# Shaping a nanobody interface against CutA

The target was CutA, a bacterial divalent-cation tolerance protein.

Target sequence: MTGINIVLTTCPSTEVAESIARKLVDEKLAACVNIISSVQSIYKWKGEVCAESECLLLIKTSVDRTEELKRMICEIHPYELPEVVVLNSTDGLKEYFEWVNNSVKREV

Starting nanobody (VHH): QVQLQESGGGLEQAGDSLRLSCAASGLTGGIKGVGWFRQAPGKEREFVAYILLFIDYRYYTNSVKGRFTISRDNAKNTVYLQMNSLKPEDTAVYYCARIRLRRPGEKEESADYWGQGTQVTVSS

Predicted complex (target, then binder):
């Protein structure tokens, strides 16, 4: 409906997060990336509960660029199995969504 | 199978420069990062620098920052360590390895596919 998705991924540090974010914006696969620099990731691995500090990226893109964006994240992300989760937007400020859509258009 | 091979070591004087090469062969599609490490006689192997191959990110240990530069040749599957302003404390066997950034809780080794090493000796 809005034509805009938010894509979530986590990475090990602010410096890596900035490098990923810059790449995605430069490739016109994201209009904007928010970096949340101190999230606790709690999960079970091989029978142990782990708690680690990571960075969360909130990536704004269009629906039609999302598949290419997911492929790029998997290629450039330093983890072998990165978290990549897509959230469809249902409503928001129309002018902001128009800006996002225009920012990720191919070719021009 | 990925194989990494170091080359370019030698004997240098303090203040000189030297460039090491880490050539990758075999199936390289799973390599997202390459790092350099060094081991001085009687000491533990220590990290020097790494490069992430797809996001143009480089990281250096403090003792080499500003003197060493890690880079890659996109066409040759080769990573370089340019070592400028060499000091006697840079004397070590230098190794390259694949770097995998893992979540800390995964407890798997972050470096593997170690090369055989190349000796760098810096005299005063």
């Amino acid at each position: 409906m809005t034509g805009i998705n938010i894509v979530l991924t986590t990475c090990p540090s602010t410096e890596v997060a900035e490098s990923i974010a810059r790449k995605l914006v430069d490739e016109k696969l994201a209009a904007c990336v928010n970096i949340i620099s101190s999230v606790q990731s709690i999960y079970k691995w091989k029978g142990e509960v782990c708690a680690e500090s990571e960075c969360l990226l909130l990536i704004k893109t269009s629906v039609d660029r999302t598949e290419e964006l997911k492929r790029m994240i998997c290629e450039i992300h330093p983890y072998e199995l990165p978290e990549v989760v897509v959230l469809n937007s249902t409503d928001g400020l129309k002018e902001y969504f128009e800006w996002v859509n225009n920012s990720v258009k191919r070719e021009v | 199978q990925v194989q990494l091979q170091e080359s370019g070591g030698g004997l240098e004087q303090a203040g000189d420069s030297l460039r090491l090469s880490c050539a990758a062969s075999g199936l390289t599609g799973g390599i997202k990062g390459v790092g350099w490490f060094r081991q001085a006689p009687g000491k533990e192997r220590e990290f020097v620098a790494y490069i992430l191959l797809f996001i143009d990110y480089r990281y250096y240990t403090n003792s080499v920052k500003g003197r060493f530069t890690i880079s890659r040749d996109n066409a040759k599957n080769t990573v370089y360590l340019q070592m400028n302003s060499l000091k006697p404390e840079d004397t070590a066997v230098y190794y390259c390895a694949r770097i995998r950034l893992r979540r800390p809780g995964e407890k798997e080794e972050s470096a593997d596919y170690w090369g055989q090493g190349t000796q760098v000796t810096v005299s005063s």

The site on CutA spanned helical residues around Val16 and Ile76, strand residues including Thr10, Tyr43 and Glu54, and loop residues including Pro12 and His77 to Glu80. Numbering runs sequentially along each chain, without an antibody scheme, and every substitution was in the binder's complementarity-determining regions (CDRs). All structures and binding effects are computed estimates that only experiments could confirm.

## 1. Tyr57His + Pro104Gly

These substitutions lay in CDR2 and CDR3 of the starting nanobody, which had no reliable pose from which to read contacts. The calculation favored the pair, and it became the best design so far. His57 packed against target Val16, and the Gly104 backbone hydrogen-bonded to target Tyr43. Removing proline may have freed CDR3 to fit, but neither change was tested alone.

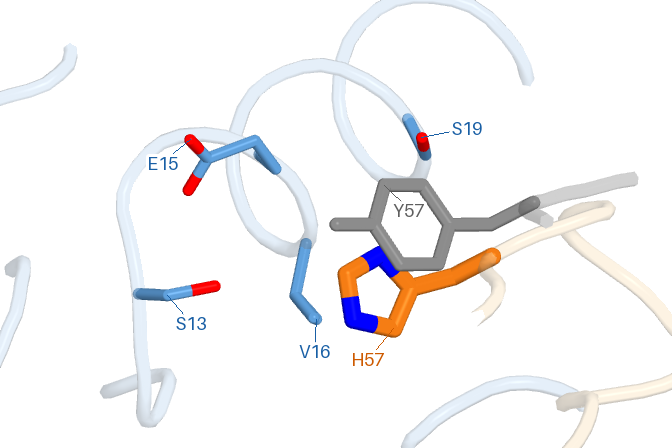
Tyr57His near target Ser13, Glu15, Val16 and Ser19, with the old side chain gray, the new one orange and target residues blue. The close-ups each come from a single predicted structure, whose polar contacts are dashed; some don't hold up in repeat predictions, and the text doesn't count them.

## 2. Ile55Val

In CDR2, Ile55 packed against target Ser19, Ile20 and Ile76. Shortening it was predicted to be harmless, but the variant was not kept. Valine retained only Ser19, and binder Phe54 lost target Glu75. A new backbone hydrogen bond from binder Asp56 to Ser19 may have compensated.

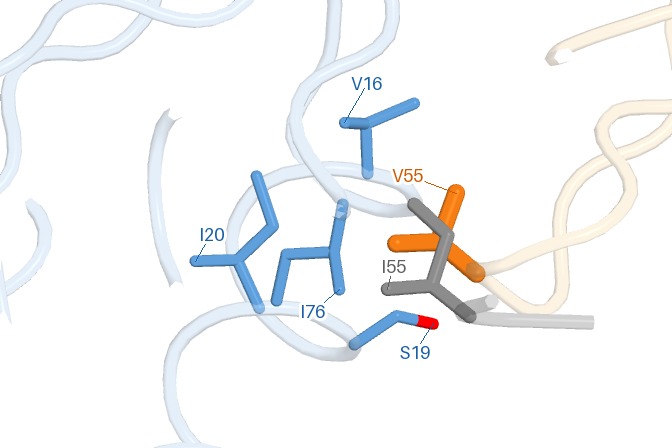
Ile55Val with target Val16, Ser19, Ile20 and Ile76.

## 3. Arg102His

Arg102, in CDR3, formed a salt bridge with target Glu80. The predicted effect was neutral, and arginine stayed. Histidine only grazed target Trp45 and Tyr79, suggesting that the salt bridge contributed little.

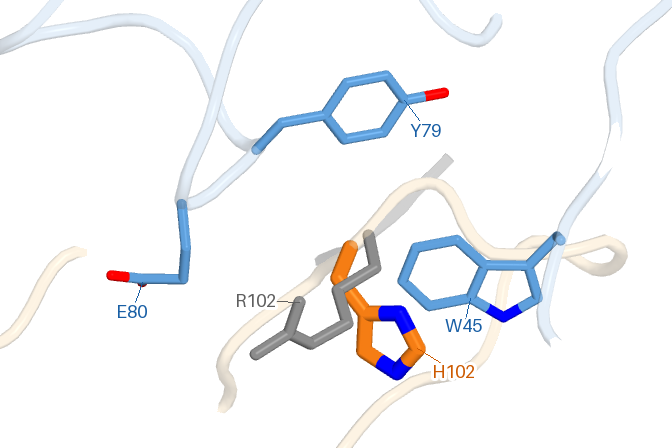
Arg102His with target Trp45, Tyr79 and Glu80.

## 4. Lys32Tyr + Arg103Tyr

Lys32, in CDR1, hydrogen-bonded to the target backbone at Cys74, His77 and Tyr79 and rested against Glu75. Arg103, in CDR3, hydrogen-bonded to target Thr10, packed against Tyr43 and Tyr79, and formed salt bridges with Glu54 and Glu83.

The variant was strongly disfavored by the calculation and discarded. No dependable pose remained. Tyrosine probably could not replace a flexible, positively charged side chain among backbone carbonyls or carboxylates, although the two losses could not be separated here.

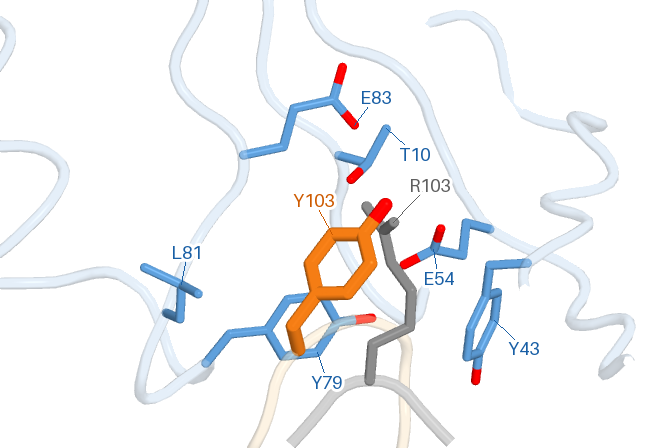
Arg103Tyr with target Thr10, Tyr43, Glu54, Tyr79, Leu81 and Glu83.

## 5. Phe54His + Ile55Val + Asp56Thr

In CDR2, Phe54 lay against target Glu75 and Ile76, Ile55 touched Ser19, Ile20 and Ile76, and Asp56 had no consistent partner. The modelled interface improved, and all three substitutions were carried forward.

His54 kept target Ile76, Val55 kept Ser19 and Ile76, and Thr56 made a backbone hydrogen bond to Ser19. Binder Lys32 gained packing with target Pro78, and binder His57 a hydrogen bond to Glu15, while binder Leu101 lost its backbone bond to Pro78. Removing aspartate's charge near target Glu15 may have helped, but the credit belonged to the group.

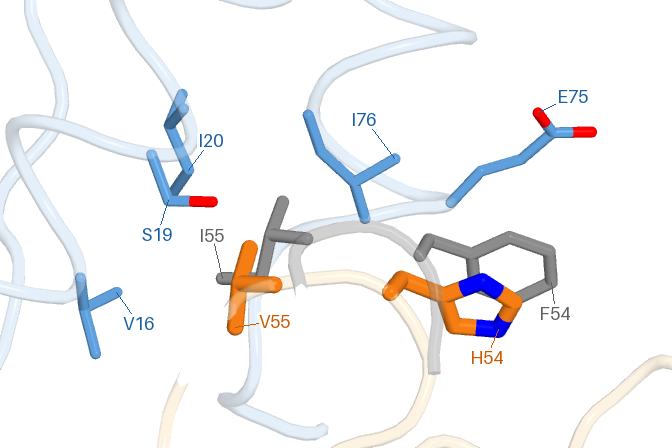
Ile55Val and Phe54His with target Val16, Ser19, Ile20, Glu75 and Ile76.

## 6. Leu101Ile + Arg102Ala

In CDR3, Leu101 packed against target Pro78 and Tyr79 and shared a backbone hydrogen bond with Glu80, while Arg102 now rested on Trp45. The pair was predicted to be harmful and was dropped. Ile101 retained only Tyr79, which Ala102 merely brushed. The lost packing and backbone bond were both plausible causes.

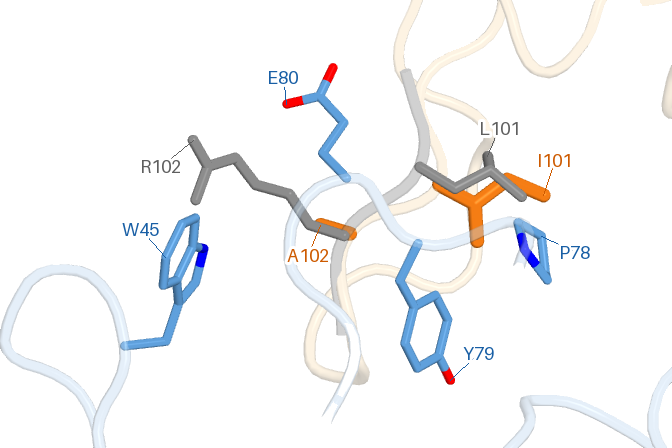
Leu101Ile and Arg102Ala with target Trp45, Pro78, Tyr79 and Glu80.

## 7. Gly104Trp

Gly104, in CDR3, lay only lightly against target Tyr43 and Glu52. The predicted effect was negative, so glycine stayed. Tryptophan packed against target Tyr43 and Leu81, binder Arg103 hydrogen-bonded to Ser41, and binder Lys107 gained packing and a salt bridge with Glu52. However, binder Arg102 left target Trp45. The added bulk may have forced a less suitable loop shape despite the new contacts.

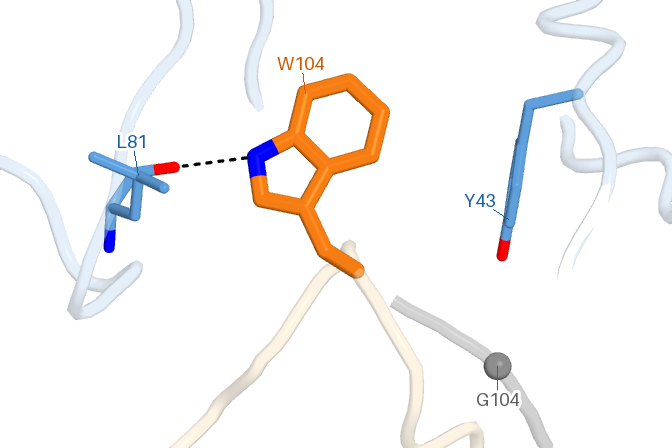
Gly104Trp with target Tyr43 and Leu81, the old binder laid onto the new pose.

## 8. Leu52Ser

Leu52, in CDR2, packed against target Pro78. Serine was predicted to be helpful and was adopted, although it made no lasting contact itself. Binder His54 now reached target Glu75, Val55 reached Pro78, and Thr56 reached Glu15. Binder Lys32 lost Pro78, and His57 its hydrogen bond to Glu15. The smaller residue perhaps let its neighbors settle against the target.

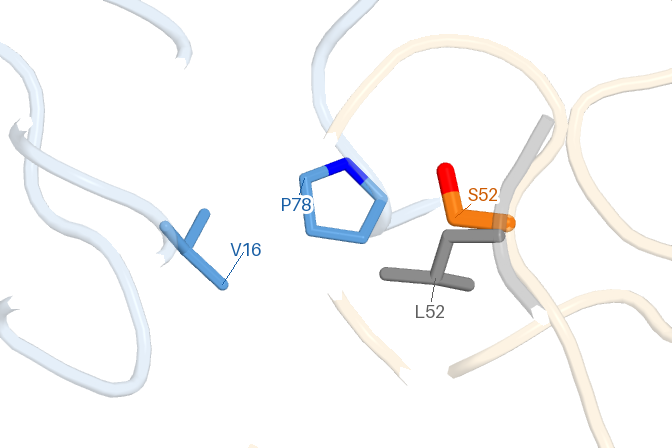
Leu52Ser with target Val16 and Pro78.

## 9. Thr56Pro

In CDR2, Thr56 touched target Glu15 and made a backbone hydrogen bond to Ser19. The predicted effect was positive, giving a new best design so far. Proline gave up that bond but packed against target Glu15, Val16 and Ser19. Binder Val55 traded Ser19 and Ile76 for Val16, His57 gained Pro12, and His54 lost Glu75. The ring probably stiffened the loop while presenting a compact nonpolar face to the helix.

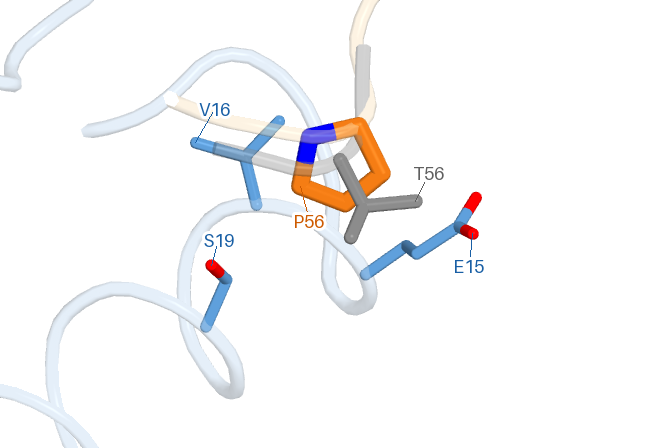
Thr56Pro with target Glu15, Val16 and Ser19.

## 10. Gly105Phe

Gly105, in CDR3, skimmed target Pro12 and Tyr79. The calculation strongly disfavored phenylalanine, and it was rejected. The binder no longer had a reliable pose, perhaps because the ring lacked room or the loop needed backbone angles accessible mainly to glycine.

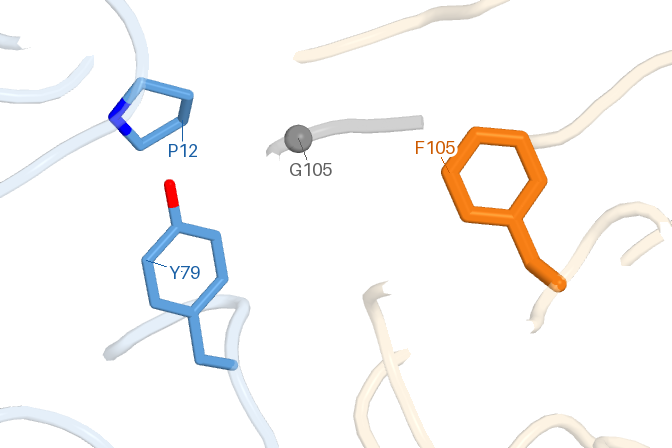
Gly105Phe with target Pro12 and Tyr79, the variant laid onto the earlier design's pose.

## 11. Pro56Asn + Gly104Asp

Pro56, in CDR2, packed against target Glu15, Val16 and Ser19. Gly104, in CDR3, grazed Tyr43, Glu52 and Tyr79. The modelled interface deteriorated sharply, and neither substitution was kept.

Asn56 touched target Glu15 and made a backbone hydrogen bond to Ser19, while Asp104 only brushed Pro12 and Tyr79. Binder Val55 regained Ser19 and Ile76, and His57 reached Pro78. Binder Arg103, however, lost its hydrogen bonds to target Thr10 and Ser41 and its packing against Glu54. Aspartate near an acidic patch may have unsettled that arginine, though losing proline could also have contributed.

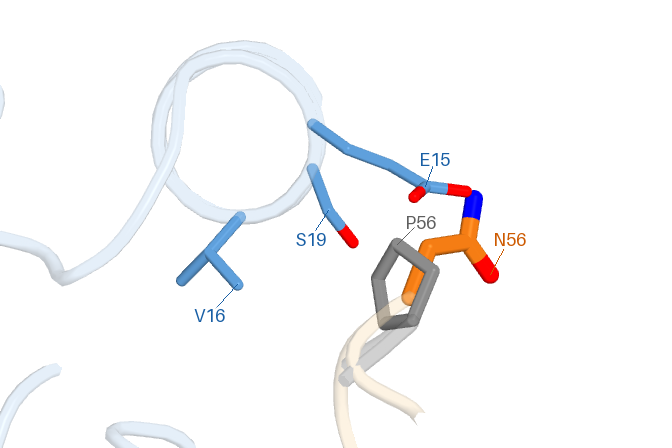
Pro56Asn with target Glu15, Val16 and Ser19.

## 12. Gly104Trp + Gly105Phe

These CDR3 glycines made glancing contact with target Tyr43, Glu52, Pro12 and Tyr79. The predicted effect was strongly negative, and both glycines stayed. No trustworthy pose emerged, as with Gly105Phe alone, so a second aromatic ring did not rescue the first.

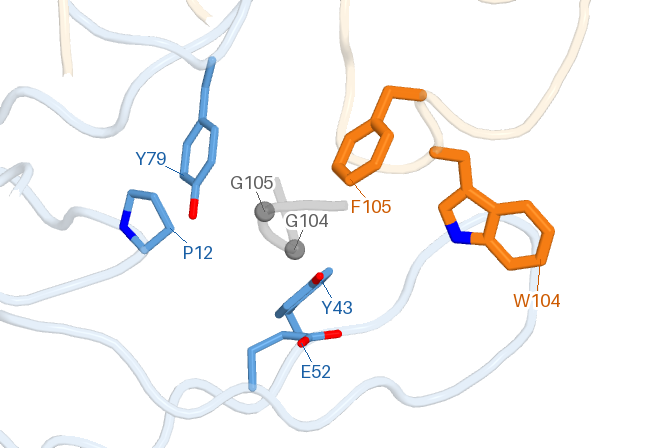
Gly104Trp and Gly105Phe with target Pro12, Tyr43, Glu52 and Tyr79, the variant laid onto the earlier design's pose.

## 13. Leu101Ile

In CDR3, Leu101 packed against target Pro78 and bonded to the Glu80 backbone. Isoleucine was predicted to be harmless but was not adopted. It preserved both interactions and added target Tyr79. This pointed toward Arg102Ala as the costlier change in variant 6, although the surrounding design had since changed.

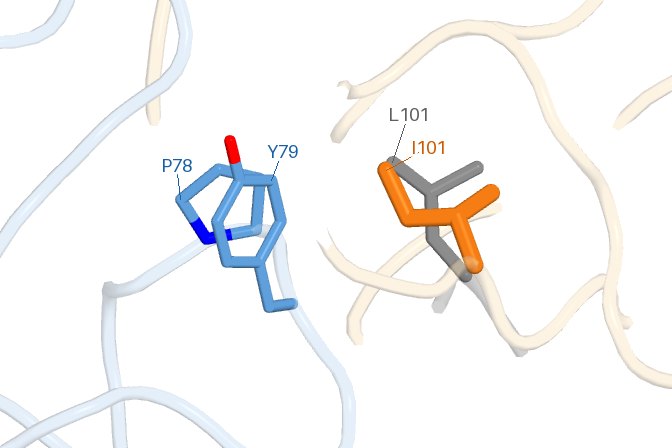
Leu101Ile with target Pro78 and Tyr79.

## 14. Gly104Trp

This substitution was repeated with the revised CDR2, where Gly104 lightly touched target Tyr43, Glu52 and Tyr79. It was predicted to be very harmful and was set aside. Tryptophan packed against target Tyr43, Glu52 and Glu54, while binder His57 gained Pro78 and Leu101 gained Tyr79. Binder Arg102 again lost target Trp45, and Arg103 lost its packing against Glu54. The ring seemed to gain contacts at the arginines' expense.

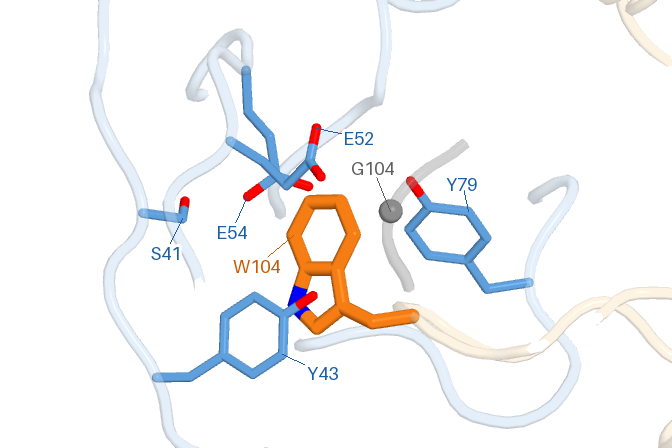
Gly104Trp with target Ser41, Tyr43, Glu52, Glu54 and Tyr79.

## 15. Arg103Gly

Arg103, in CDR3, hydrogen-bonded to target Thr10 and Ser41, packed against Tyr43, Glu54 and Tyr79, and formed salt bridges with Glu54 and Glu83. Its removal was heavily disfavored by the calculation and was not retained. This single change left no credible pose, suggesting that the arginine anchored the interface.

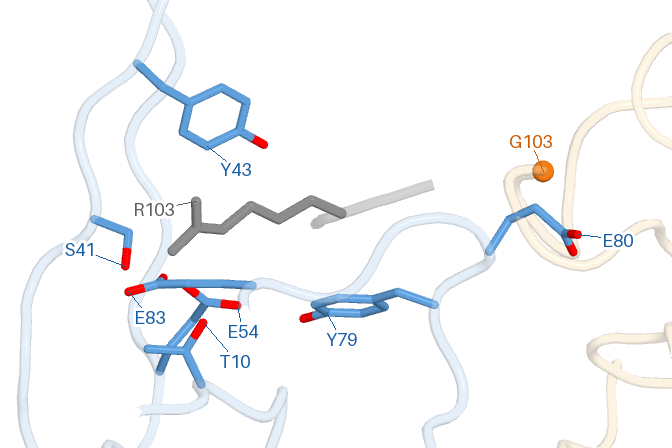
Arg103Gly with target Thr10, Ser41, Tyr43, Glu54, Tyr79, Glu80 and Glu83, the variant laid onto the earlier design's pose.

## 16. Glu108Asn

Glu108, in CDR3, had no stable contact with the target. The modelled interface was essentially unchanged in quality, and glutamate stayed. Asparagine hydrogen-bonded to and packed against target Trp45. Binder His57 gained Pro78 and Leu101 gained Tyr79, while Arg103 exchanged its hydrogen bond to Ser41 for packing. These contacts did not explain the lack of benefit.

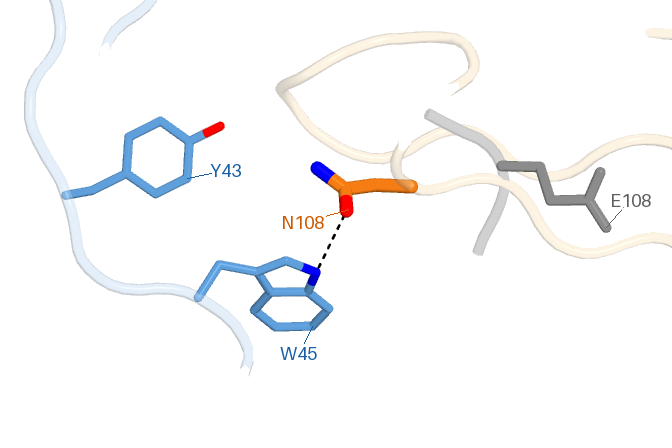
Glu108Asn with target Tyr43 and Trp45.

## The resulting design

Variant 9 was the overall best, carrying Leu52Ser + Phe54His + Ile55Val + Asp56Pro + Tyr57His + Pro104Gly. The calculation strongly favored it over the start and gave it a confidently modelled interface.

Final sequence: QVQLQESGGGLEQAGDSLRLSCAASGLTGGIKGVGWFRQAPGKEREFVAYISLHVPHRYYTNSVKGRFTISRDNAKNTVYLQMNSLKPEDTAVYYCARIRLRRGGEKEESADYWGQGTQVTVSS

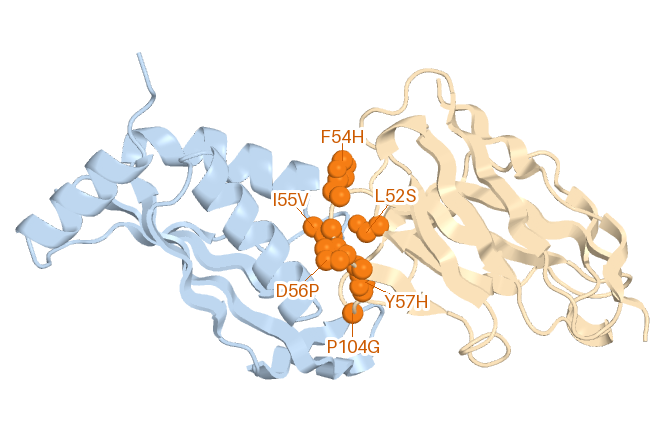
The whole final complex, with the target pale blue, the binder pale orange and side chains that differ from the start as orange spheres.

## What CutA asks of a binder

Above all, the predictions favored arginine at binder position 103, pairing with target Glu54 and Glu83, hydrogen-bonding to Thr10 and Ser41, and lying against Tyr43 and Tyr79. Binder Lys32 engaged the target backbone at Cys74, His77 and Tyr79, though it was never changed alone.

Binder position 101 accepted leucine or isoleucine against target Pro78, with a backbone bond to Glu80, which binder Arg100 also touched. Binder Arg102 met target Tyr43 and Trp45; histidine was tolerated there, but alanine was suspect.

In CDR2, the predictions favored a small serine at 52 and proline at 56. Together with His54, Val55 and His57, that proline covered target Pro12, Glu15, Val16, Ser19, Ile76 and Pro78.

The changes to avoid, by these predictions, were losing Arg103, placing bulky aromatics at binder Gly104 or Gly105, and possibly adding negative charge at 104. Extra contacts were no guarantee of better predicted binding, especially when they disturbed the CDR3 arginines.